Interviewer: How does a binder grip a site where greasy leucines sit among serines, histidines and positively charged side chains? The target is a bacterial dinitrogenase iron-molybdenum cofactor biosynthesis domain-containing protein, and the minibinder has 94 residues.

Target: MKLAVPTSDGKNISKHVALSKFFYIYEDSKQVDKIENPLVENLKESSAPLHTHEGRGLGAGRIIPSLIAQKGVEVFLAREIGDGMRANMQRMGIKCIETQEKNIEQALSVI

Starting binder: QNPKYEVEFDTEPGVKVVLRGGIITITVNGVTFEIPPEVVKEWKKEFDITDEELFNLLVFVVSASAVKKILSKLSQKELIAYLRAMMKFFLANQ

This is the structural model for those sequences.
Amino acid sequence: MKLAVPTSDGKNISKHVALSKFFYIYEDSKQVDKIENPLVENLKESSAPLHTHEGRGLGAGRIIPSLIAQKGVEVFLAREIGDGMRANMQRMGIKCIETQEKNIEQALSVI
Amino acid sequence: QNPKYEVEFDTEPGVKVVLRGGIITITVNGVTFEIPPEVVKEWKKEFDITDEELFNLLVFVVSASAVKKILSKLSQKELIAYLRAMMKFFLANQ
Repeated sequence: MKLAVPTSDGKNISKHVALSKFFYIYEDSKQVDKIENPLVENLKESSAPLHTHEGRGLGAGRIIPSLIAQKGVEVFLAREIGDGMRANMQRMGIKCIETQEKNIEQALSVI
Repeated sequence: QNPKYEVEFDTEPGVKVVLRGGIITITVNGVTFEIPPEVVKEWKKEFDITDEELFNLLVFVVSASAVKKILSKLSQKELIAYLRAMMKFFLANQ
């Protein structure tokens, strides 16, 4: 079972999925891959202007489910999942689990 | 060691956001405002975010042209209050 978790430090689950740096992919509680979040990926390397959204939403609920599905992810484990993202995950056969655990290892141990 | 996050908007007004070592500075039309470290700590706790996530959120907020124009008219105290309100709004509507 492949499971994805939003994280910026590789240890804790990001509260806000759109702001997370990565999606770590786990199989049998072991990290087997990671995906860089395209919404935020340019920030680490440059003082160049970011892609601007001019006050619009980021499209995270549309973009992230398809990105994760391409990796064969079956479960998305997060602390907060918006309705649009949940619906798109479901359409792609990805089960959503919301956890109250901040620490990834603890969250994996209780599910 | 202490990663630096930086973006500069070459707009009217010009805006630059820097985060390094838990210190945020925002430069608007050449005038630099330091966000007090205790405020940065409070924002990270309130929104439950990391330094990098706070930087990303601030950049998304200030990327809007209307926000930049308002920032050019604010004192430091007003800027801090305005950015907090806009970050709350953005997070509620992402």

Designer: It has to cover the nonpolar surface while giving polar groups partners. At the start, the binder's second helix lies across the target's Leu19, with acidic residues nearby. All structures and binding changes here are computed, and none is confirmed by measurement. Each step is compared with the incumbent, the best design so far.

Interviewer: What does E53R + F55M do?

Designer: It brings a large predicted loss. In the second helix, Glu53 hydrogen-bonds to the target's Ser8 and Ser14, while Phe55 has no steady partner. Arginine may suit those hydroxyls poorly, but the variant has no reliable pose, and either substitution could be responsible.

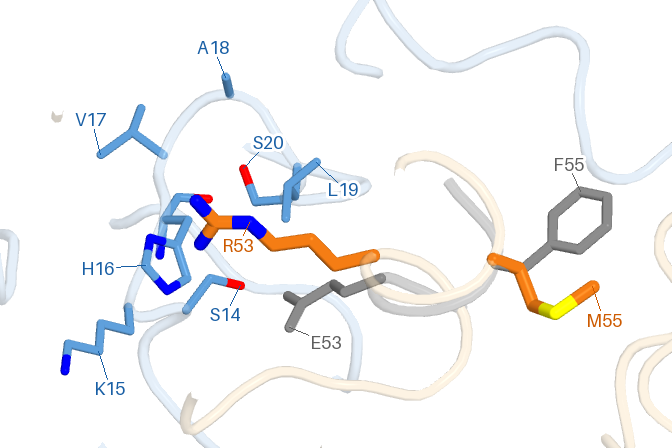
E53R + F55M laid onto the earlier pose near target Ser14, His16 and Leu19, with old side chains gray, new ones orange and target residues blue. Dashes in these pictures mark polar contacts in a single prediction; the discussion ignores those that don't recur across predictions.

Interviewer: And V31K + F60A?

Designer: Computed binding goes down. The binder's Phe60 packs against target Leu19, His53 and Leu58, whereas alanine only grazes Leu43. Lost nonpolar coverage is the likely cause, although Lys31, on a strand away from the interface, could affect the fold.

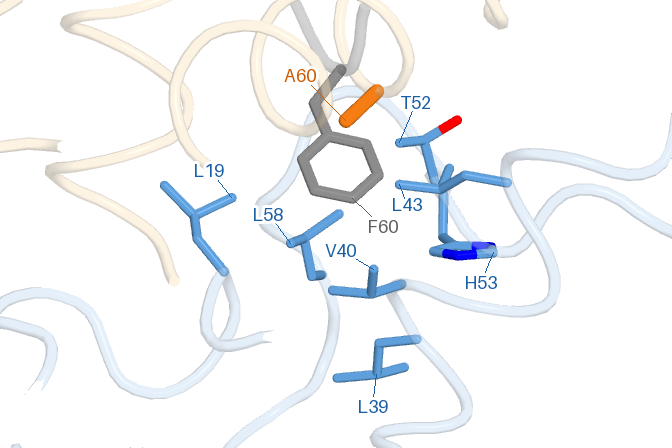
F60A among target Leu19, Leu43, His53 and Leu58.

Interviewer: What about V7A + F90Y?

Designer: Predicted affinity is lower. The binder's Val7 brushes target Leu50, and Phe90, in the fourth helix, rests on target Leu58. A hydroxyl might be unwelcome there, but the variant's placement is too uncertain to tell.

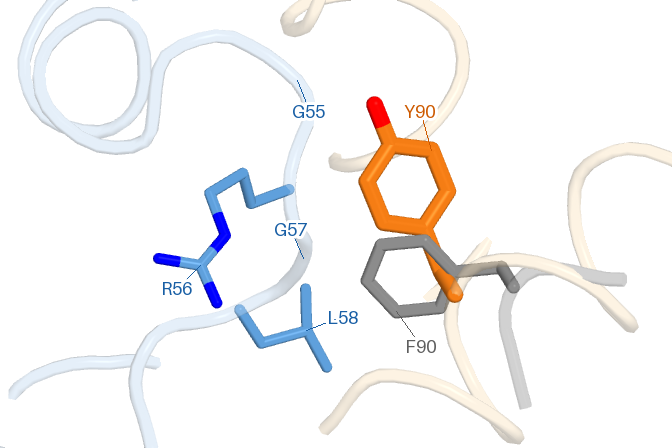
F90Y near target Gly57 and Leu58.

Interviewer: Suppose the substitution is F60Y?

Designer: Predicted binding is essentially unchanged, so the incumbent stays. Tyrosine keeps the target's Leu19 and Leu58, trades His53 for Leu43, and hydrogen-bonds to the Leu39 backbone. That bond may only repay the cost of taking the hydroxyl out of water.

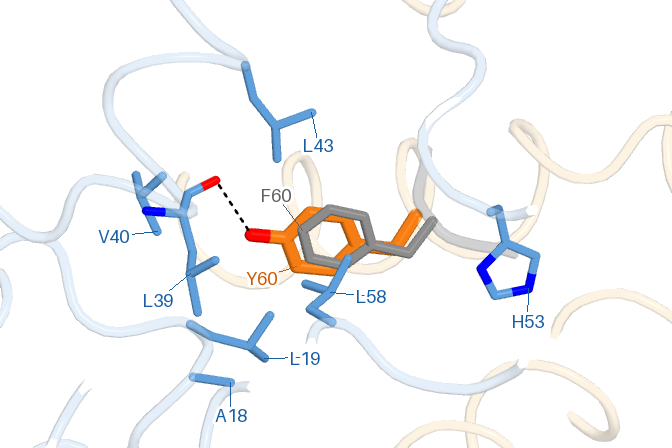
F60Y with target Leu19, Leu39, Leu43 and Leu58.

Interviewer: How does E53Y + S63G fare?

Designer: The pair is predicted to diminish binding sharply. No trustworthy pose emerges. Tyrosine removes the carboxylate that engages the target's serines, and glycine could loosen the second helix where Ser63 skims target Thr52 and His53.

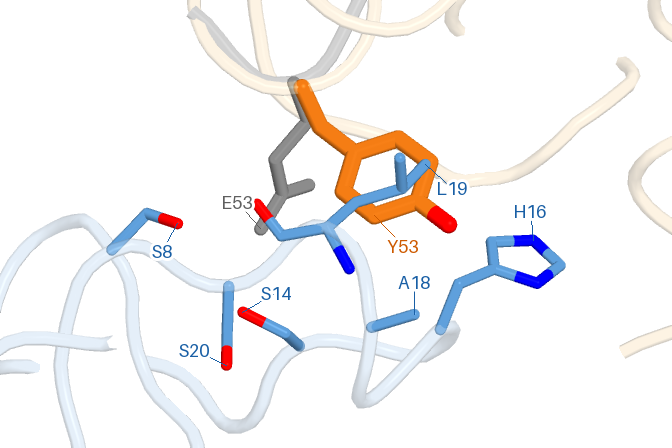
E53Y laid onto the earlier pose by target Ser8, Ser14 and Leu19.

Interviewer: And F55M + L91W?

Designer: Computed binding goes down steeply. The binder's Leu91, in the fourth helix, sits against target His16. Tryptophan may be too bulky there, though the model cannot settle on a complex and Phe55 changes too.

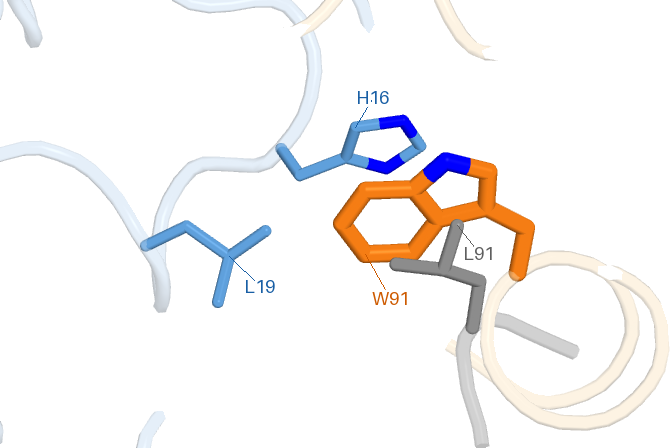
L91W laid onto the earlier pose near target His16 and Leu19.

Interviewer: What happens with F55W + L91Y?

Designer: Predicted affinity is far lower, again without a dependable pose. A ring at binder position 91 may crowd target His16, or Phe55 may support the binder's own structure. These pairs cannot separate the explanations.

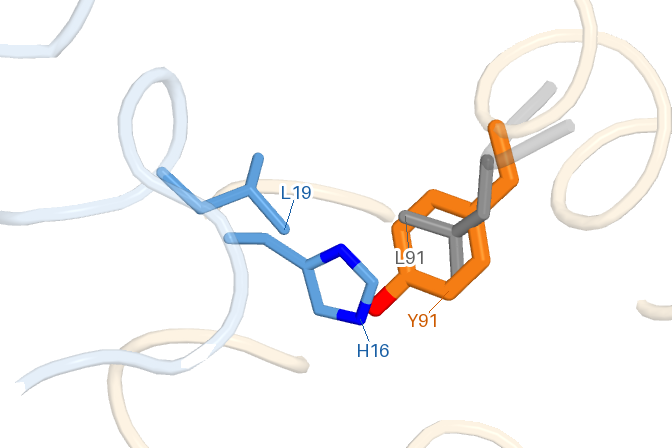
L91Y beside target His16 and Leu19.

Interviewer: What comes of N56Y + A64S?

Designer: A predicted gain, making this the incumbent. In the second helix, Asn56 hydrogen-bonds to the target's Leu19 backbone and touches Val40 and Leu43. Tyrosine gives up that bond, keeps the packing and reaches target Lys21 and Lys44, whose long carbon chains can lie against a ring. The binder's first strand also picks up target Lys44 and Leu50. Broader packing plausibly helps, but Ser64, a loop residue barely meeting the target, may contribute.

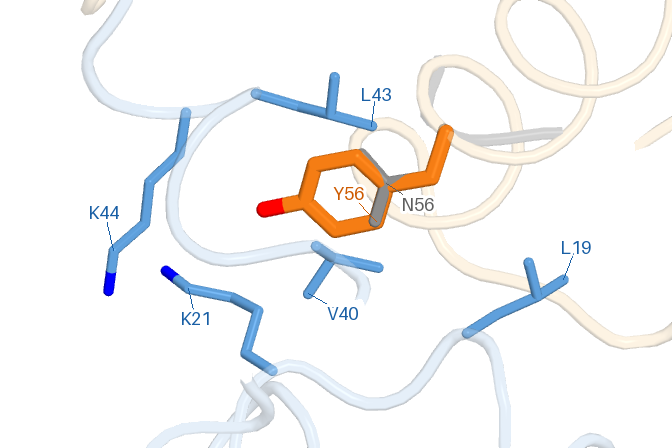
N56Y among target Lys21, Val40, Leu43 and Lys44.

Interviewer: Building on that, P3L + S63K?

Designer: This design is predicted to bind more tightly and takes over. Ser63, by now sharing a backbone hydrogen bond with target His53, becomes a lysine lying against target Leu50. The pose shifts and the first strand's new contacts disappear. Binder position 3, in a loop, has no steady partner either way, so the source of the gain is unclear.

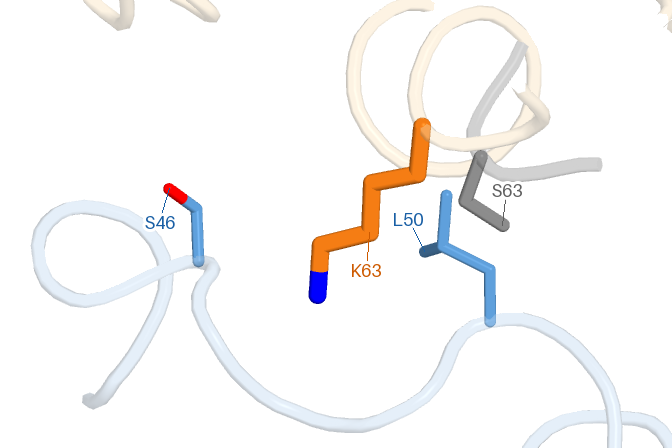
S63K near target Ser46 and Leu50.

Interviewer: What does D48E + A92K give?

Designer: A large predicted loss. The binder's loop residue Asp48 forms salt bridges with target Arg79 and Lys102. Glutamate keeps them and adds one to Lys15, yet binder Tyr56 loses target Leu19 and Phe60 loses Val40. The longer acid may displace the helix, or Lys92, though out of contact, may add unwelcome charge near a basic site.

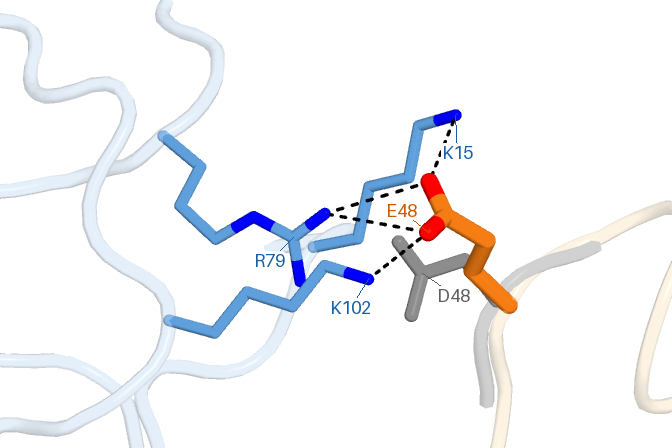
D48E with target Lys15, Arg79 and Lys102.

Interviewer: And Y5W + K63F?

Designer: It is predicted to bind much more weakly. On the first strand, Trp5 packs on target Lys44 where tyrosine only grazed Lys21. Phe63 keeps target Leu50, and binder Phe9 gains contacts around it. Tyr56, however, leaves target Leu19, so peripheral packing may come at the centre's expense.

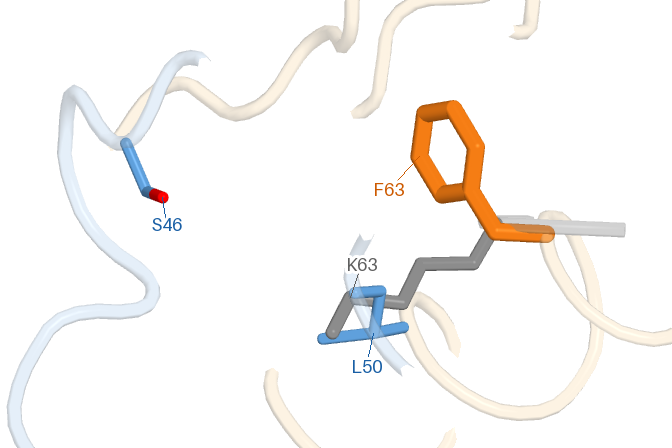
K63F near target Ser46 and Leu50.

Interviewer: What about L57S alone?

Designer: Computed binding goes down a long way. Serine still touches target Leu19 from the second helix, but offers much less nonpolar surface than leucine. Binder Tyr56 and Phe60 slip off Leu19 as Phe90 and Leu91 move onto it, suggesting that Leu57 holds this cluster in place.

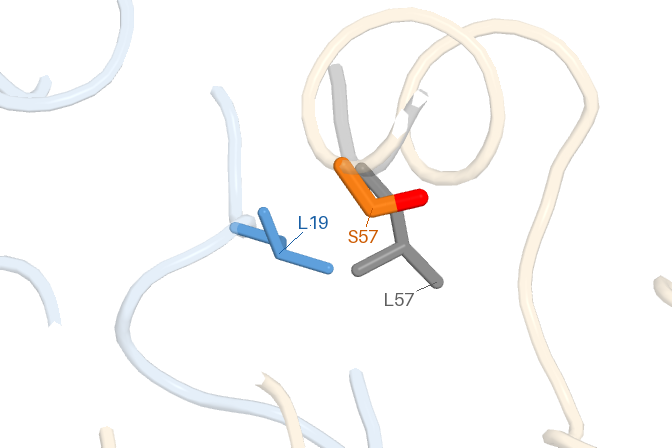
L57S beside target Leu19.

Interviewer: And E53S by itself?

Designer: Predicted affinity is much lower. Serine keeps touching target Leu19 but loses the hydrogen bonds to Ser8 and Ser14, and binder Asp48 swaps target Lys102 for Lys15. Glutamate's reach and charge seem to matter, which also fits the arginine and tyrosine variants.

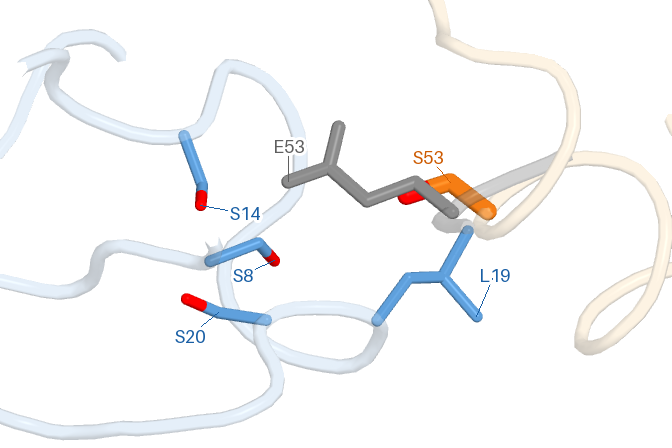
E53S with target Ser8, Ser14 and Leu19.

Interviewer: How about K77E + R84K?

Designer: They are predicted to diminish binding. Neither fourth-helix position has a steady target contact before or after, yet binder Tyr56 loses target Leu19 and Phe60 loses Val40. Any effect is presumably indirect.

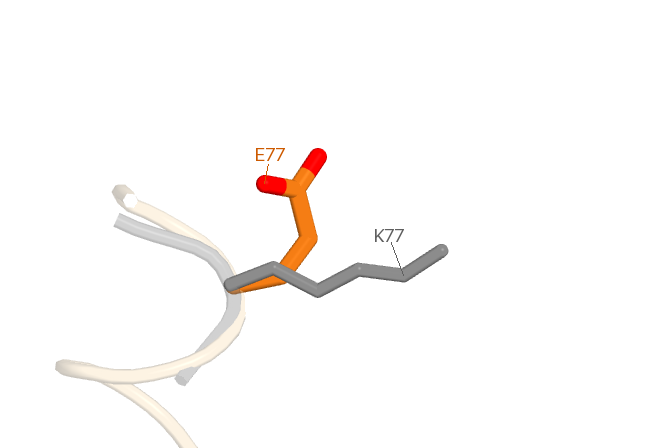
K77E, with no target residue close enough to draw.

Interviewer: What does N93Q do?

Designer: It is predicted to boost binding and becomes the incumbent. Asn93, late in the fourth helix, has no steady partner, and glutamine just reaches target Gly55. So light a touch explains little, though glutamine's greater preference for helices could help.

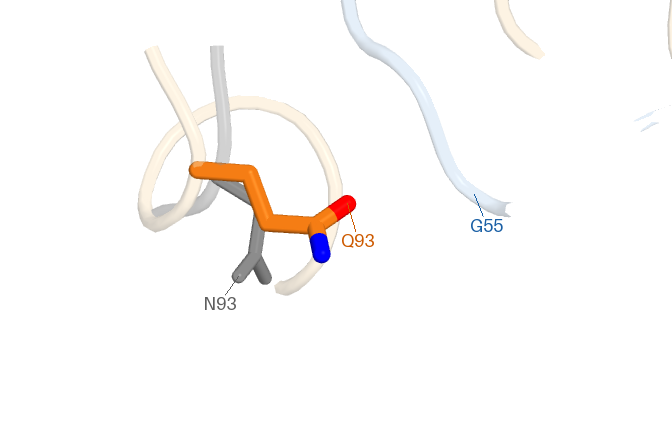
N93Q near target Gly55.

Interviewer: And F89E?

Designer: Computed binding goes down. Neither residue holds a contact with the target, but binder Val7, Phe55 and Tyr56 lose target Lys44, Leu43 and Leu19 respectively. Phe89 may brace the fourth helix within the binder, a job poorly suited to a charged group.

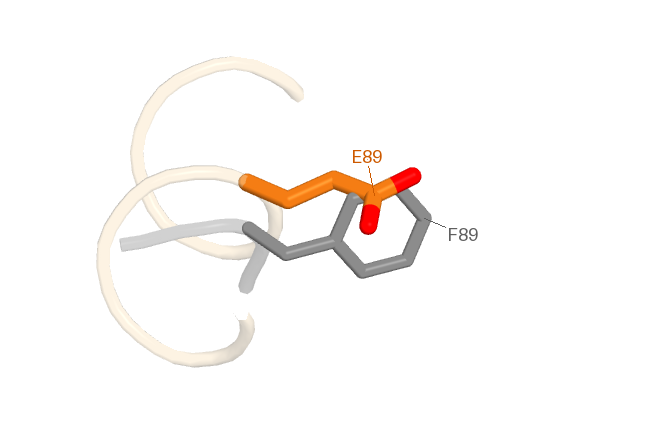
F89E, with no target residue within drawing range.

Interviewer: What is the result of Y5F + L57S?

Designer: A heavy predicted loss. The pose shifts, Phe5 only skims target Leu43, Lys44 and Ser46, and Ser57 hardly reaches target Leu19, which binder Tyr56 also leaves. Given its effect alone, L57S is the likelier cause.

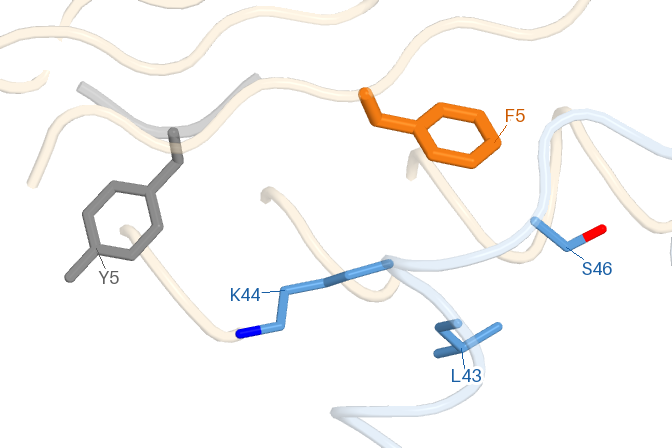
Y5F near target Leu43, Lys44 and Ser46, with the old binder laid onto the new pose.

Interviewer: Which design comes out best overall?

Designer: The one carrying P3L + N56Y + S63K + A64S + N93Q. It is predicted to bind far more tightly than the start, with a confidently modelled interface.

Final binder: QNLKYEVEFDTEPGVKVVLRGGIITITVNGVTFEIPPEVVKEWKKEFDITDEELFYLLVFVVKSSAVKKILSKLSQKELIAYLRAMMKFFLAQQ

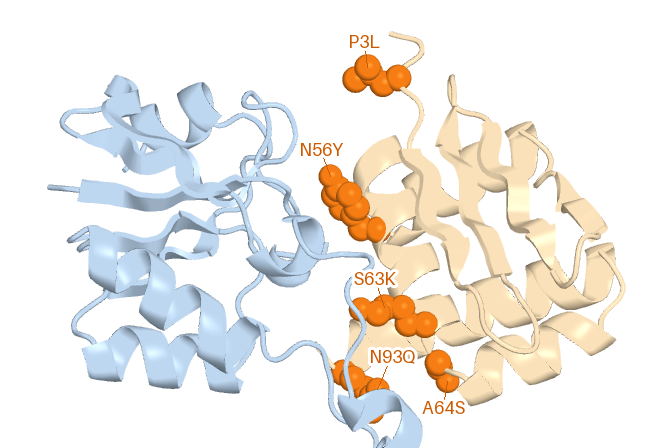
The final complex, with the target pale blue, the binder pale orange and side chains that differ from the start as orange spheres.

Interviewer: So what does this target want?

Designer: The predictions favor a nonpolar patch on the binder's second helix: leucine at 57 against target Leu19, with tyrosine at 56 and phenylalanine or tyrosine at 60 spreading toward Val40, Leu43 and Leu58. Binder Phe55 and Val59 also cover Leu43, and Lys63 ends up hydrogen-bonded to its backbone. From the fourth helix, Phe90 meets target Leu58 and Leu91 meets His16.

Around that patch they favor acids: Glu53 for the target's Ser8 and Ser14, with Asp48 retained for Arg79 and Lys102, and Glu52 for Lys21. They argue against replacing Glu53, shrinking Leu57 or putting an acid at 89 and, less certainly, against shrinking Phe60 or enlarging Leu91. Extra contacts at the rim bring no predicted benefit when Tyr56 slips off the target's Leu19.